Designing a nanobody against an ADP-ribosylation factor

The target is an ADP-ribosylation factor from Unionidae: MGVTCSSKAAISVSTTKLILLGAKGSGKTRLLYSWLLGVSSLVDTISTESFNVEPVQTPDGINLLVWDISGDPSYRTKRRQFFHGTEGIVYIIDTSDPALMQEAKEDLVTILRDRDLLKVPLLLIANTRSSQGALDDYRLKKELNLKSVLRERRWDTVTIAAFDQKEVDTSLEKLQNLLKSTWVA

The starting nanobody, numbered sequentially like the target, is: QVQLVESGGGLVQAGGSLRLSCAASGFTSNKYHAHWYRQAPGKEREWVAAIISDGGYTHYADSVKGRFTISRDNAKNTVYLQMNSLKPEDTAVYYCNVWYVDPGYTLLIYWGQGTQVTVSS

Predicted structure:
Amino acid sequence: MGVTCSSKAAISVSTTKLILLGAKGSGKTRLLYSWLLGVSSLVDTISTESFNVEPVQTPDGINLLVWDISGDPSYRTKRRQFFHGTEGIVYIIDTSDPALMQEAKEDLVTILRDRDLLKVPLLLIANTRSSQGALDDYRLKKELNLKSVLRERRWDTVTIAAFDQKEVDTSLEKLQNLLKSTWVA
Amino acid sequence: QVQLVESGGGLVQAGGSLRLSCAASGFTSNKYHAHWYRQAPGKEREWVAAIISDGGYTHYADSVKGRFTISRDNAKNTVYLQMNSLKPEDTAVYYCNVWYVDPGYTLLIYWGQGTQVTVSS
């Protein structure tokens, strides 16, 4: 009788399921690969036609499995298949585009009603072109009615201006802290 | 079964070059992200370089930028680390590391056994 010891065998890693949502053109996929690579300035991506799934490790070593789901309106009827088992939501909004702001407002209401996403914590990321035009936190909350819309879940916000590296890093740190807050203390 | 086998390590004088290889076998696709790590005696393992699955983006630790180049040949399923202008501080065991999300959406992390690099002054 032999004990098989494979020194090259995979380590299967427990992961936290995250969905990454946002309208087409919101910067969603760029955010994903900025987190994965740890360098936002090197990333230039194209629109996601269906979905990407990528591993992301947080600063405290939490392994996320991130579903980056197409923001194309024609794909919205297909998104629900990815919601089961979700432990966190990241929603990214390009706040420099009023049409994207309105689209996000309507989409958030839809997402928050989904039974597979009830009580799932949400990080809202305000993506801007520059720090000069950034929508401040107070105005973002008022424009999206966040206090009312998110009243029954854990949530937080962060602004990223032109994919500034420190702000991208902060978004991942806020995400891990939000996720930890749902775990038994 | 998936296996990672590093090769190309050895003894080299400062200022010299080495090319490390990581032969990856058993993957059903080349859609994995690869890294090199290193560990000097008595120190914690440190990240050196990364390359994503399509080879389009690379990233390096500040200590090796401009001297080391990570690359991959997907036809050979092999990841490389070209190390130029080597310094005694680069002496370490170098490990290949792969992050793979399988078709069932399980994250699998693979490590090779490592290859020794020794840079003499």
């Amino acid at each position: 009788m032999g004990v098989t010891c494979s020194s090259k065998a995979a380590i299967s890693v427990s992961t936290t399921k995250l969905i990454l949502l946002g309208a087409k053109g919101s910067g969603k996929t760029r955010l994903l690969y900025s987190w994965l690579l740890g360098v936002s300035s090197l990333v230039d991506t194209i629109s996601t036609e269906s979905f990407n799934v990528e591993p992301v490790q947080t600063p405290d070593g939490i392994n996320l499995l991130v579903w980056d789901i197409s923001g194309d309106p024609s794909y919205r009827t297909k998104r629900r298949q990815f919601f089961h088992g979700t432990e966190g939501i990241v929603y990214i909004i390009d706040t420099s585009d009023p049409a994207l702001m309105q689209e996000a407002k309507e989409d958030l209401v839809t997402i928050l009603r989904d039974r597979d996403l009830l009580k799932v914590p949400l990080l809202l990321i305000a993506n801007t072109r520059s720090s000069q035009g950034a929508l401040d936190d107070y105005r973002l909350k008022k424009e999206l009615n966040l206090k009312s819309v998110l009243r029954e879940r854990r949530w937080d916000t962060v602004t990223i201006a032109a994919f500034d590296q420190k702000e991208v890093d902060t978004s991942l740190e806020k995400l891990q802290n939000l996720l930890k807050s749902t775990w038994v203390a | 079964q998936v296996q990672l086998v590093e090769s190309g390590g050895g003894l080299v004088q400062a200022g010299g070059s080495l090319r490390l290889s990581c032969a990856a076998s058993g993957f059903t696709s080349n859609k994995y992200h690869a890294h090199w790590y290193r560990q000097a005696p008595g120190k914690e393992r440190e990240w050196v370089a990364a390359i994503i699955s399509d080879g389009g983006y690379t990233h390096y630790a500040d200590s090796v930028k401009g001297r080391f180049t990570i690359s991959r040949d997907n036809a050979k399923n092999t990841v490389y680390l070209q190390m130029n202008s080597l310094k005694p501080e680069d002496t370490a065991v170098y490990y290949c590391n792969v992050w793979y999300v399988d078709p069932g959406y399980t994250l699998l992390i693979y490590w090779g056994q490592g290859t020794q690099v020794t840079v003499s002054s």

Every structure and binding effect described here is a computational prediction, not a measurement.

Q: Is the S53I/G55K variant predicted to bind less or more avidly than its parent, the starting nanobody?

A: More avidly, and it becomes the parent. Neither CDR2 position had a steady contact. K55 now lies against target Y33 and hydrogen-bonds to target N52, while binder I52 and Y57 also reach Y33. I53 still makes no steady contact, so the lysine is the likelier contributor.

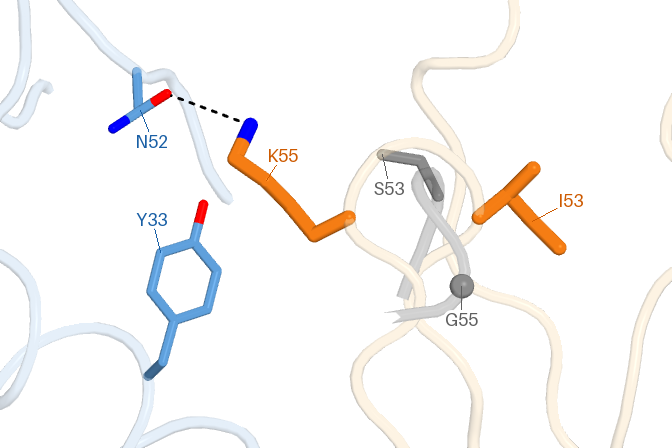
G55K and S53I near target Y33 and N52, with the old binder laid onto the new pose (old side chains gray, new orange, target blue). Only one of the repeated predictions is pictured each time, with dashes for its possible hydrogen bonds; only those that persist from model to model count as bonds in the text.

Q: Is the H59R/Y110H variant expected to hold the target as well as before?

A: Yes, about as well, and the parent stays. Arginine reproduces histidine's packing and backbone hydrogen bond with target L37. In CDR3, H110 extends tyrosine's contact with target A10 into backbone hydrogen bonds along K8 to A10, without evident benefit.

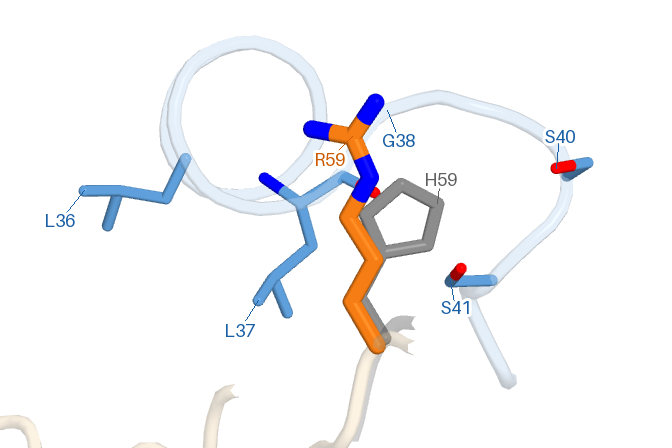
H59R beside target L36, L37 and S41.

Q: Does Y57L with H59K favour or disfavour predicted binding?

A: It favours binding, and both mutations carry forward. L57 keeps tyrosine's contacts with target Y33 and L37 and trades V43 for I46. K59 stays against target L37 but loses the hydrogen bond. A compact aliphatic side chain at 57 may suit this hydrophobic patch.

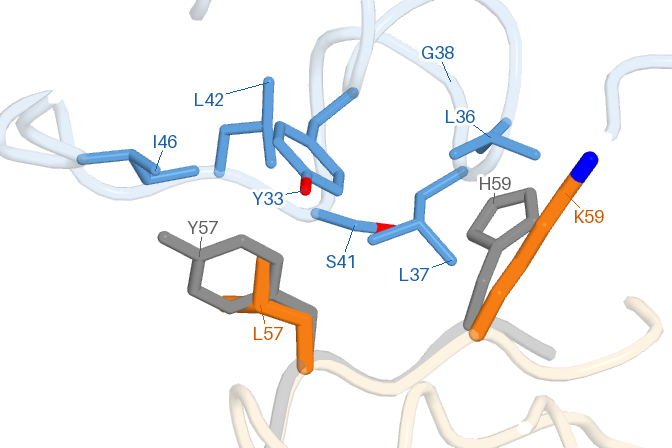
Y57L and H59K near target Y33, L37 and I46.

Q: Is A50L/V101T modelled to bind less or more avidly than the parent?

A: More avidly, making it the new parent. L50 reaches target L37, where alanine had no steady contact. T101 only grazes target P55 and L65, which valine packed against. Added hydrophobic cover for L37 plausibly outweighs that loss.

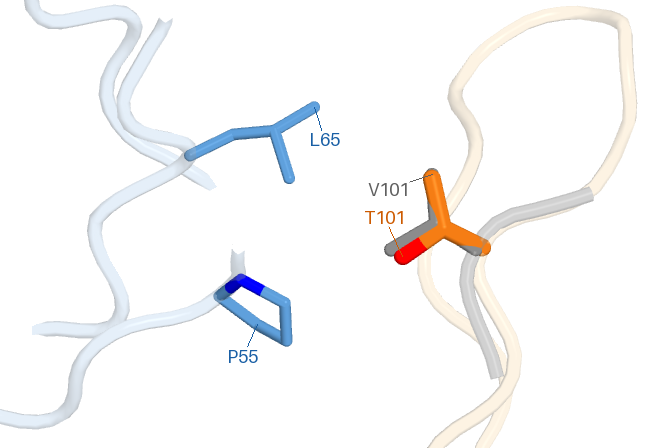
V101T beside target P55 and L65.

Q: Does H33M/K59W keep the parent's predicted grip?

A: No, it holds far less well and is dropped. In CDR1, methionine keeps histidine's packing on target L36 and P55 but loses the hydrogen bond to target E54. W59 adds target L36 and a bond to the L37 backbone, so the missing E54 bond is a reasonable suspect.

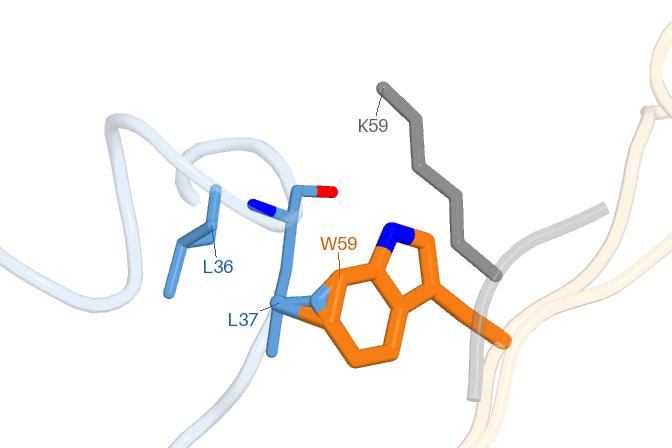
K59W beside target L36 and L37.

Q: Comment on how W99F with Y110E affects computed binding.

A: It strongly disfavours binding, so the parent stays. Binder W99 brushed target P55, Q57 and N63, whereas the smaller phenylalanine has no steady contact. E110 replaces packing on target A10 with a backbone hydrogen bond. Lost nonpolar surface at either position could be responsible.

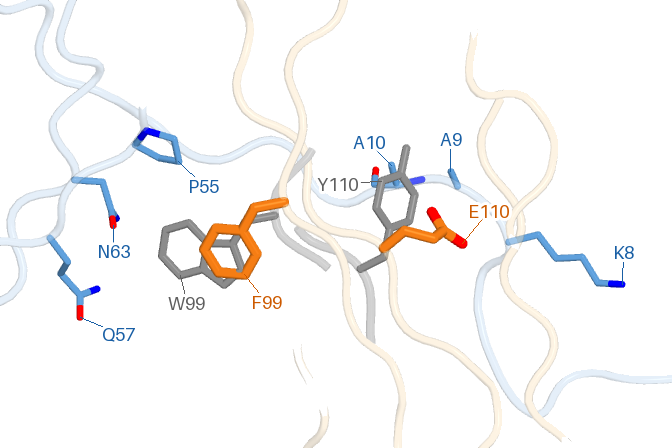
Y110E and W99F near target A10, P55, Q57 and N63.

Q: Should we expect I52G/L107I to bind less or more avidly than the parent?

A: Far less avidly, and it is discarded. No reliable pose emerges, so the new contacts are unknown. Glycine removes a side chain that touched target Y33, L36 and L37, a likely large cost. Isoleucine also reshapes the residue resting on target V13, T15 and P55.

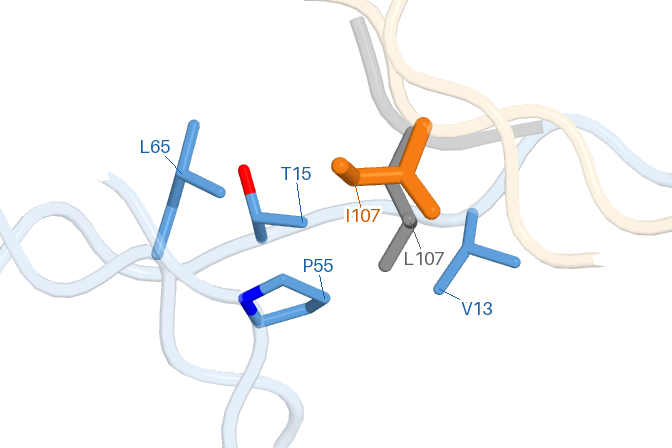
L107I near target V13, T15 and P55, with the variant laid onto the earlier design's pose.

Q: In the prediction, does Y105N/L107M still hold on as well?

A: No, far less well, and the parent is kept. Binder Y105 lay against target V53 and W67; asparagine instead meets K17 and L65, with a backbone hydrogen bond to T15. M107 retains leucine's contacts and adds target N63, which points toward the lost aromatic ring.

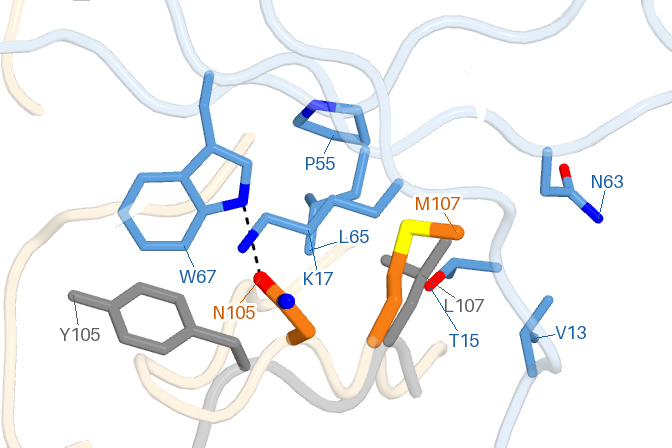
L107M and Y105N near target V13, T15, V53 and W67.

Q: Is K59Q with I109L predicted to favour or disfavour binding?

A: It disfavours binding and is not kept. Q59 stays on target L37 and adds a backbone hydrogen bond. L109 preserves the main-chain pairing with target I11 but loses isoleucine's packing on V13, suggesting that side-chain shape matters here.

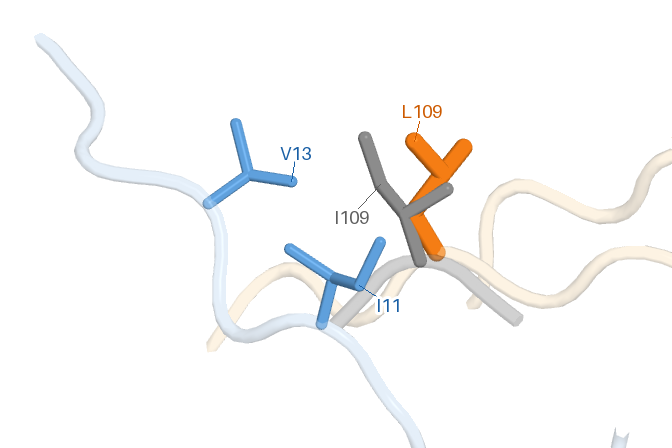
I109L beside target I11 and V13.

Q: Is the modelled binding of T58V/L108F less or more avid than the parent's?

A: About equally avid, so the parent stands. V58, like threonine, only skims target L37, and now S41 too. F108 rests on target S12 as leucine did. A small polar neighbour probably offers a larger ring little to bury.

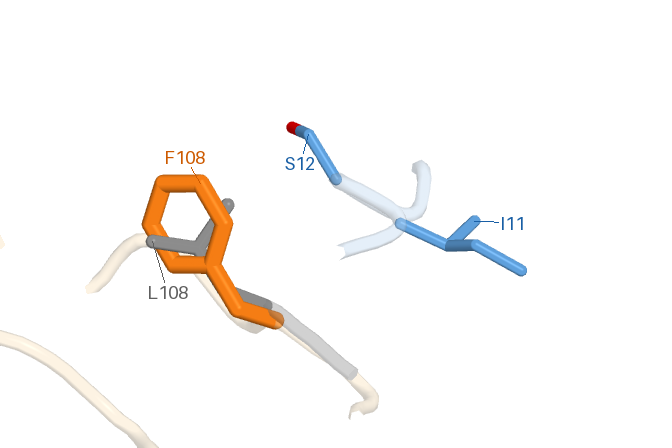
L108F beside target I11 and S12.

Q: Is L57I/L107Y expected to hold the target as well as the parent does?

A: No, far less well, and it is set aside. The pose shifts, and residue 57 leaves target Y33 and L37 for L42. Y107 keeps leucine's contacts, but binder I52 loses target L36 and binder Y105 loses target V53. Either altered shape could be displacing the nanobody.

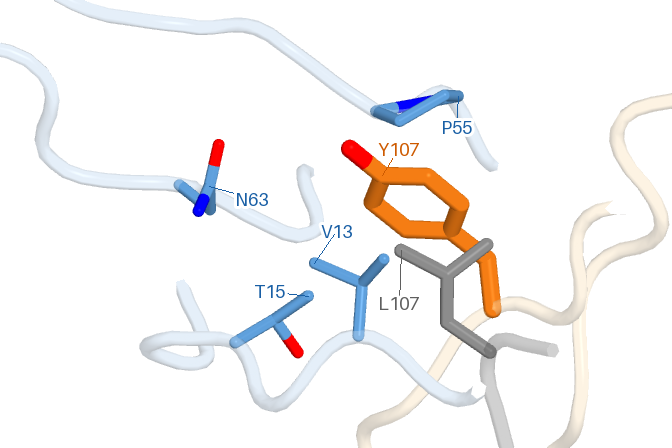
L107Y near target V13, T15, P55 and N63.

Q: Comment on the predicted effect of Y105D with T106P.

A: It disfavours binding, and the parent remains. Aspartate gives up tyrosine's packing on target V53 and W67 and merely brushes L65. P106 grazes target S12, as threonine did. A short, charged side chain seems a poor substitute for a ring on this hydrophobic surface.

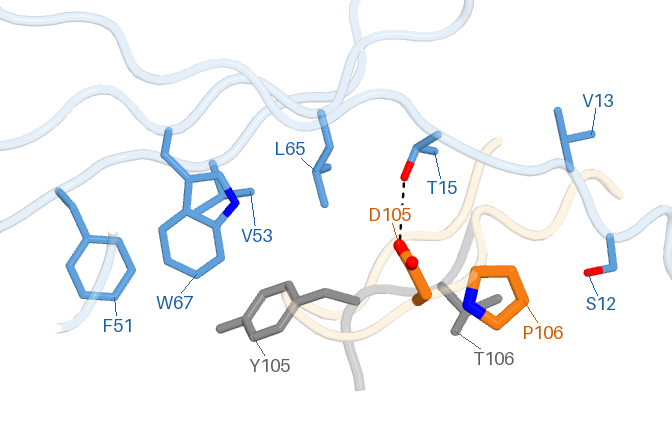
Y105D and T106P near target S12, V53, L65 and W67.

Q: Is K59T/L107F computed to bind less or more avidly than the parent?

A: Far less avidly, so it is dropped. T59 keeps target L37 and gains hydrogen bonds to its backbone and to S41. F107 keeps leucine's contacts and adds target N63. These gains do not explain the decline.

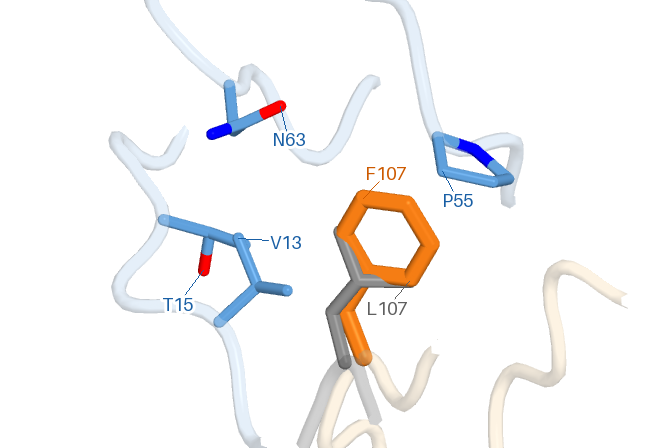
L107F near target V13, T15, P55 and N63.

Q: Does H33R/L108K preserve the predicted hold on the target?

A: No, it holds less well and is not retained. R33 hydrogen-bonds to the target P55 backbone but loses histidine's packing on L36 and P55 and its bond to E54. K108 moves from target S12 to A10. Positive charge apparently cannot replace histidine's fit, even near a glutamate.

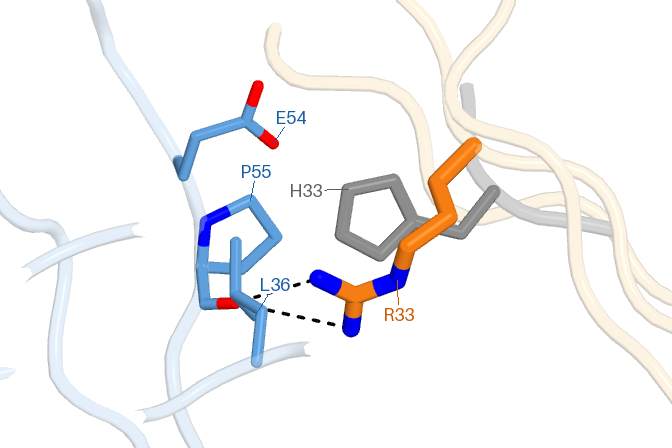
H33R beside target L36, E54 and P55.

Q: Does K59T with L107Y favour or disfavour modelled binding?

A: It strongly disfavours binding, leaving the parent in place. T59 keeps target L37 and hydrogen-bonds to S41, and Y107 adds a bond to target N63. As in the earlier L107Y variant, the binder's I52 and Y105 lose target L36 and V53, respectively. A ring at 107 may be too bulky, though it is never tested alone.

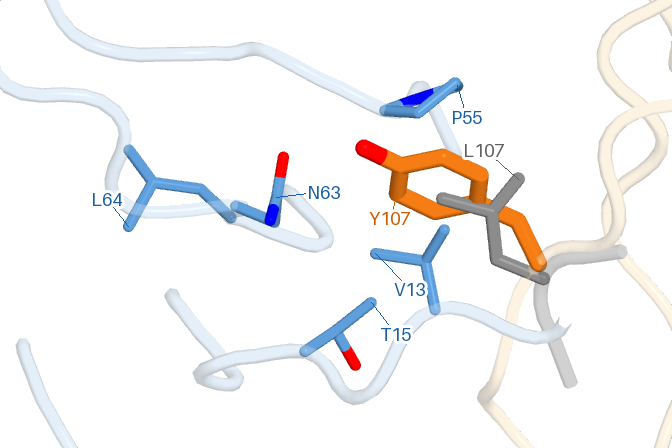
L107Y near target V13, T15, P55, N63 and L64.

Q: Is H33G/I109V predicted to bind less or more avidly than the parent?

A: Less avidly, and it is discarded. Glycine loses histidine's contacts with target L36, P55 and E54. V109 retains both the main-chain pairing with target I11 and the packing on V13, so the missing histidine is the likelier cause.

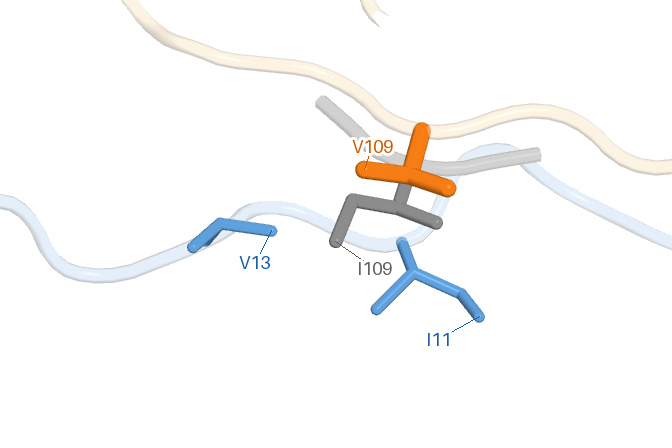
I109V beside target I11 and V13.

Q: Is L107V/Y110L expected to hold on as well as before?

A: Yes, about as well, and the parent stays. V107 keeps the main-chain bond to target V13 and the packing on V13, T15 and P55. L110 covers target A10 as tyrosine did. Smaller aliphatic side chains appear sufficient for these contacts.

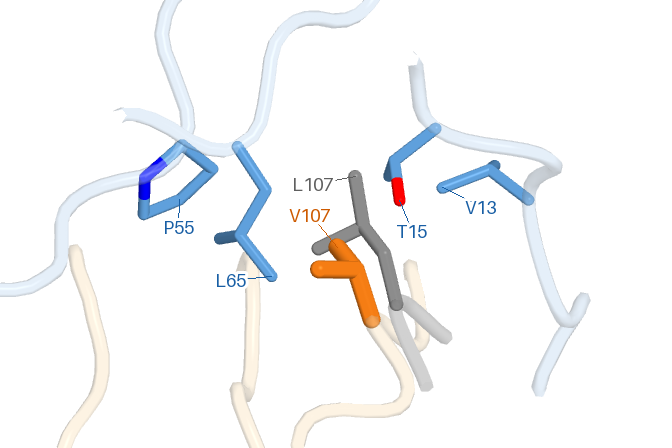
L107V near target V13, T15, P55 and L65.

Q: Comment on whether K59I with T101Y favours or disfavours predicted binding.

A: It strongly disfavours binding and is dropped. K59 lay against target L37 and T101 grazed target P55 and L65, but the variant has no dependable pose. Crowding by tyrosine or branching at 59 could be at fault; contacts cannot settle it.

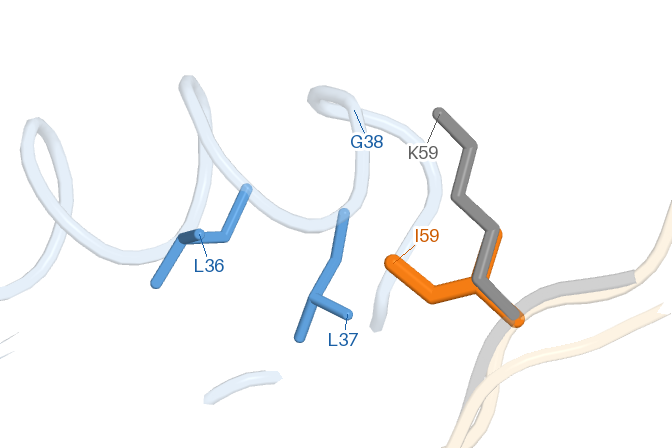
K59I near target L36, L37 and G38, with the variant laid onto the earlier design's pose.

The best design carries A50L, S53I, G55K, Y57L, H59K and V101T, and is predicted to bind far better than the start, with a confidently modelled interface: QVQLVESGGGLVQAGGSLRLSCAASGFTSNKYHAHWYRQAPGKEREWVALIIIDKGLTKYADSVKGRFTISRDNAKNTVYLQMNSLKPEDTAVYYCNVWYTDPGYTLLIYWGQGTQVTVSS

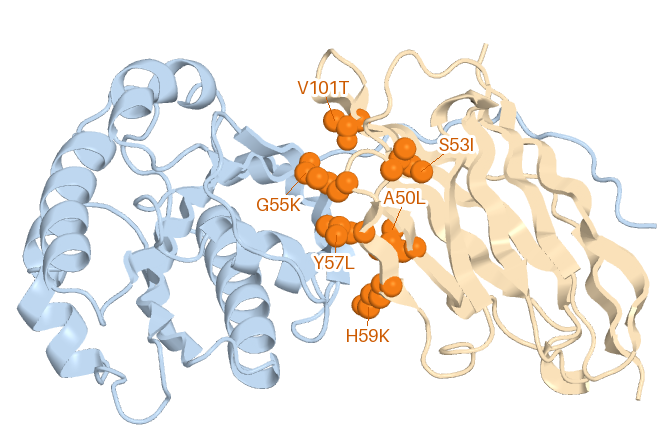
The final complex, with the target pale blue, the binder pale orange and side chains that differ from the start as orange spheres.

The predictions favour aliphatic binder residues at 50, 52 and 57 around target L37, with the latter two also reaching Y33. They favour K55 bonding to target N52, K59 resting on L37, and H33 combining packing with a bond to E54. In CDR3 they favour W99, an aromatic Y105 against target V53 and W67, leucine or valine at 107, and I109, with the backbones of 107 and 109 paired to target V13 and I11. Positions 58, 108 and 110 tolerate some change.

Because mutations come in pairs, individual blame is uncertain. Still, the predictions argue against replacing H33, removing the side chain at 52, small polar residues at 105, rings at 107, and expecting extra hydrogen bonds to make up for a poorer fit.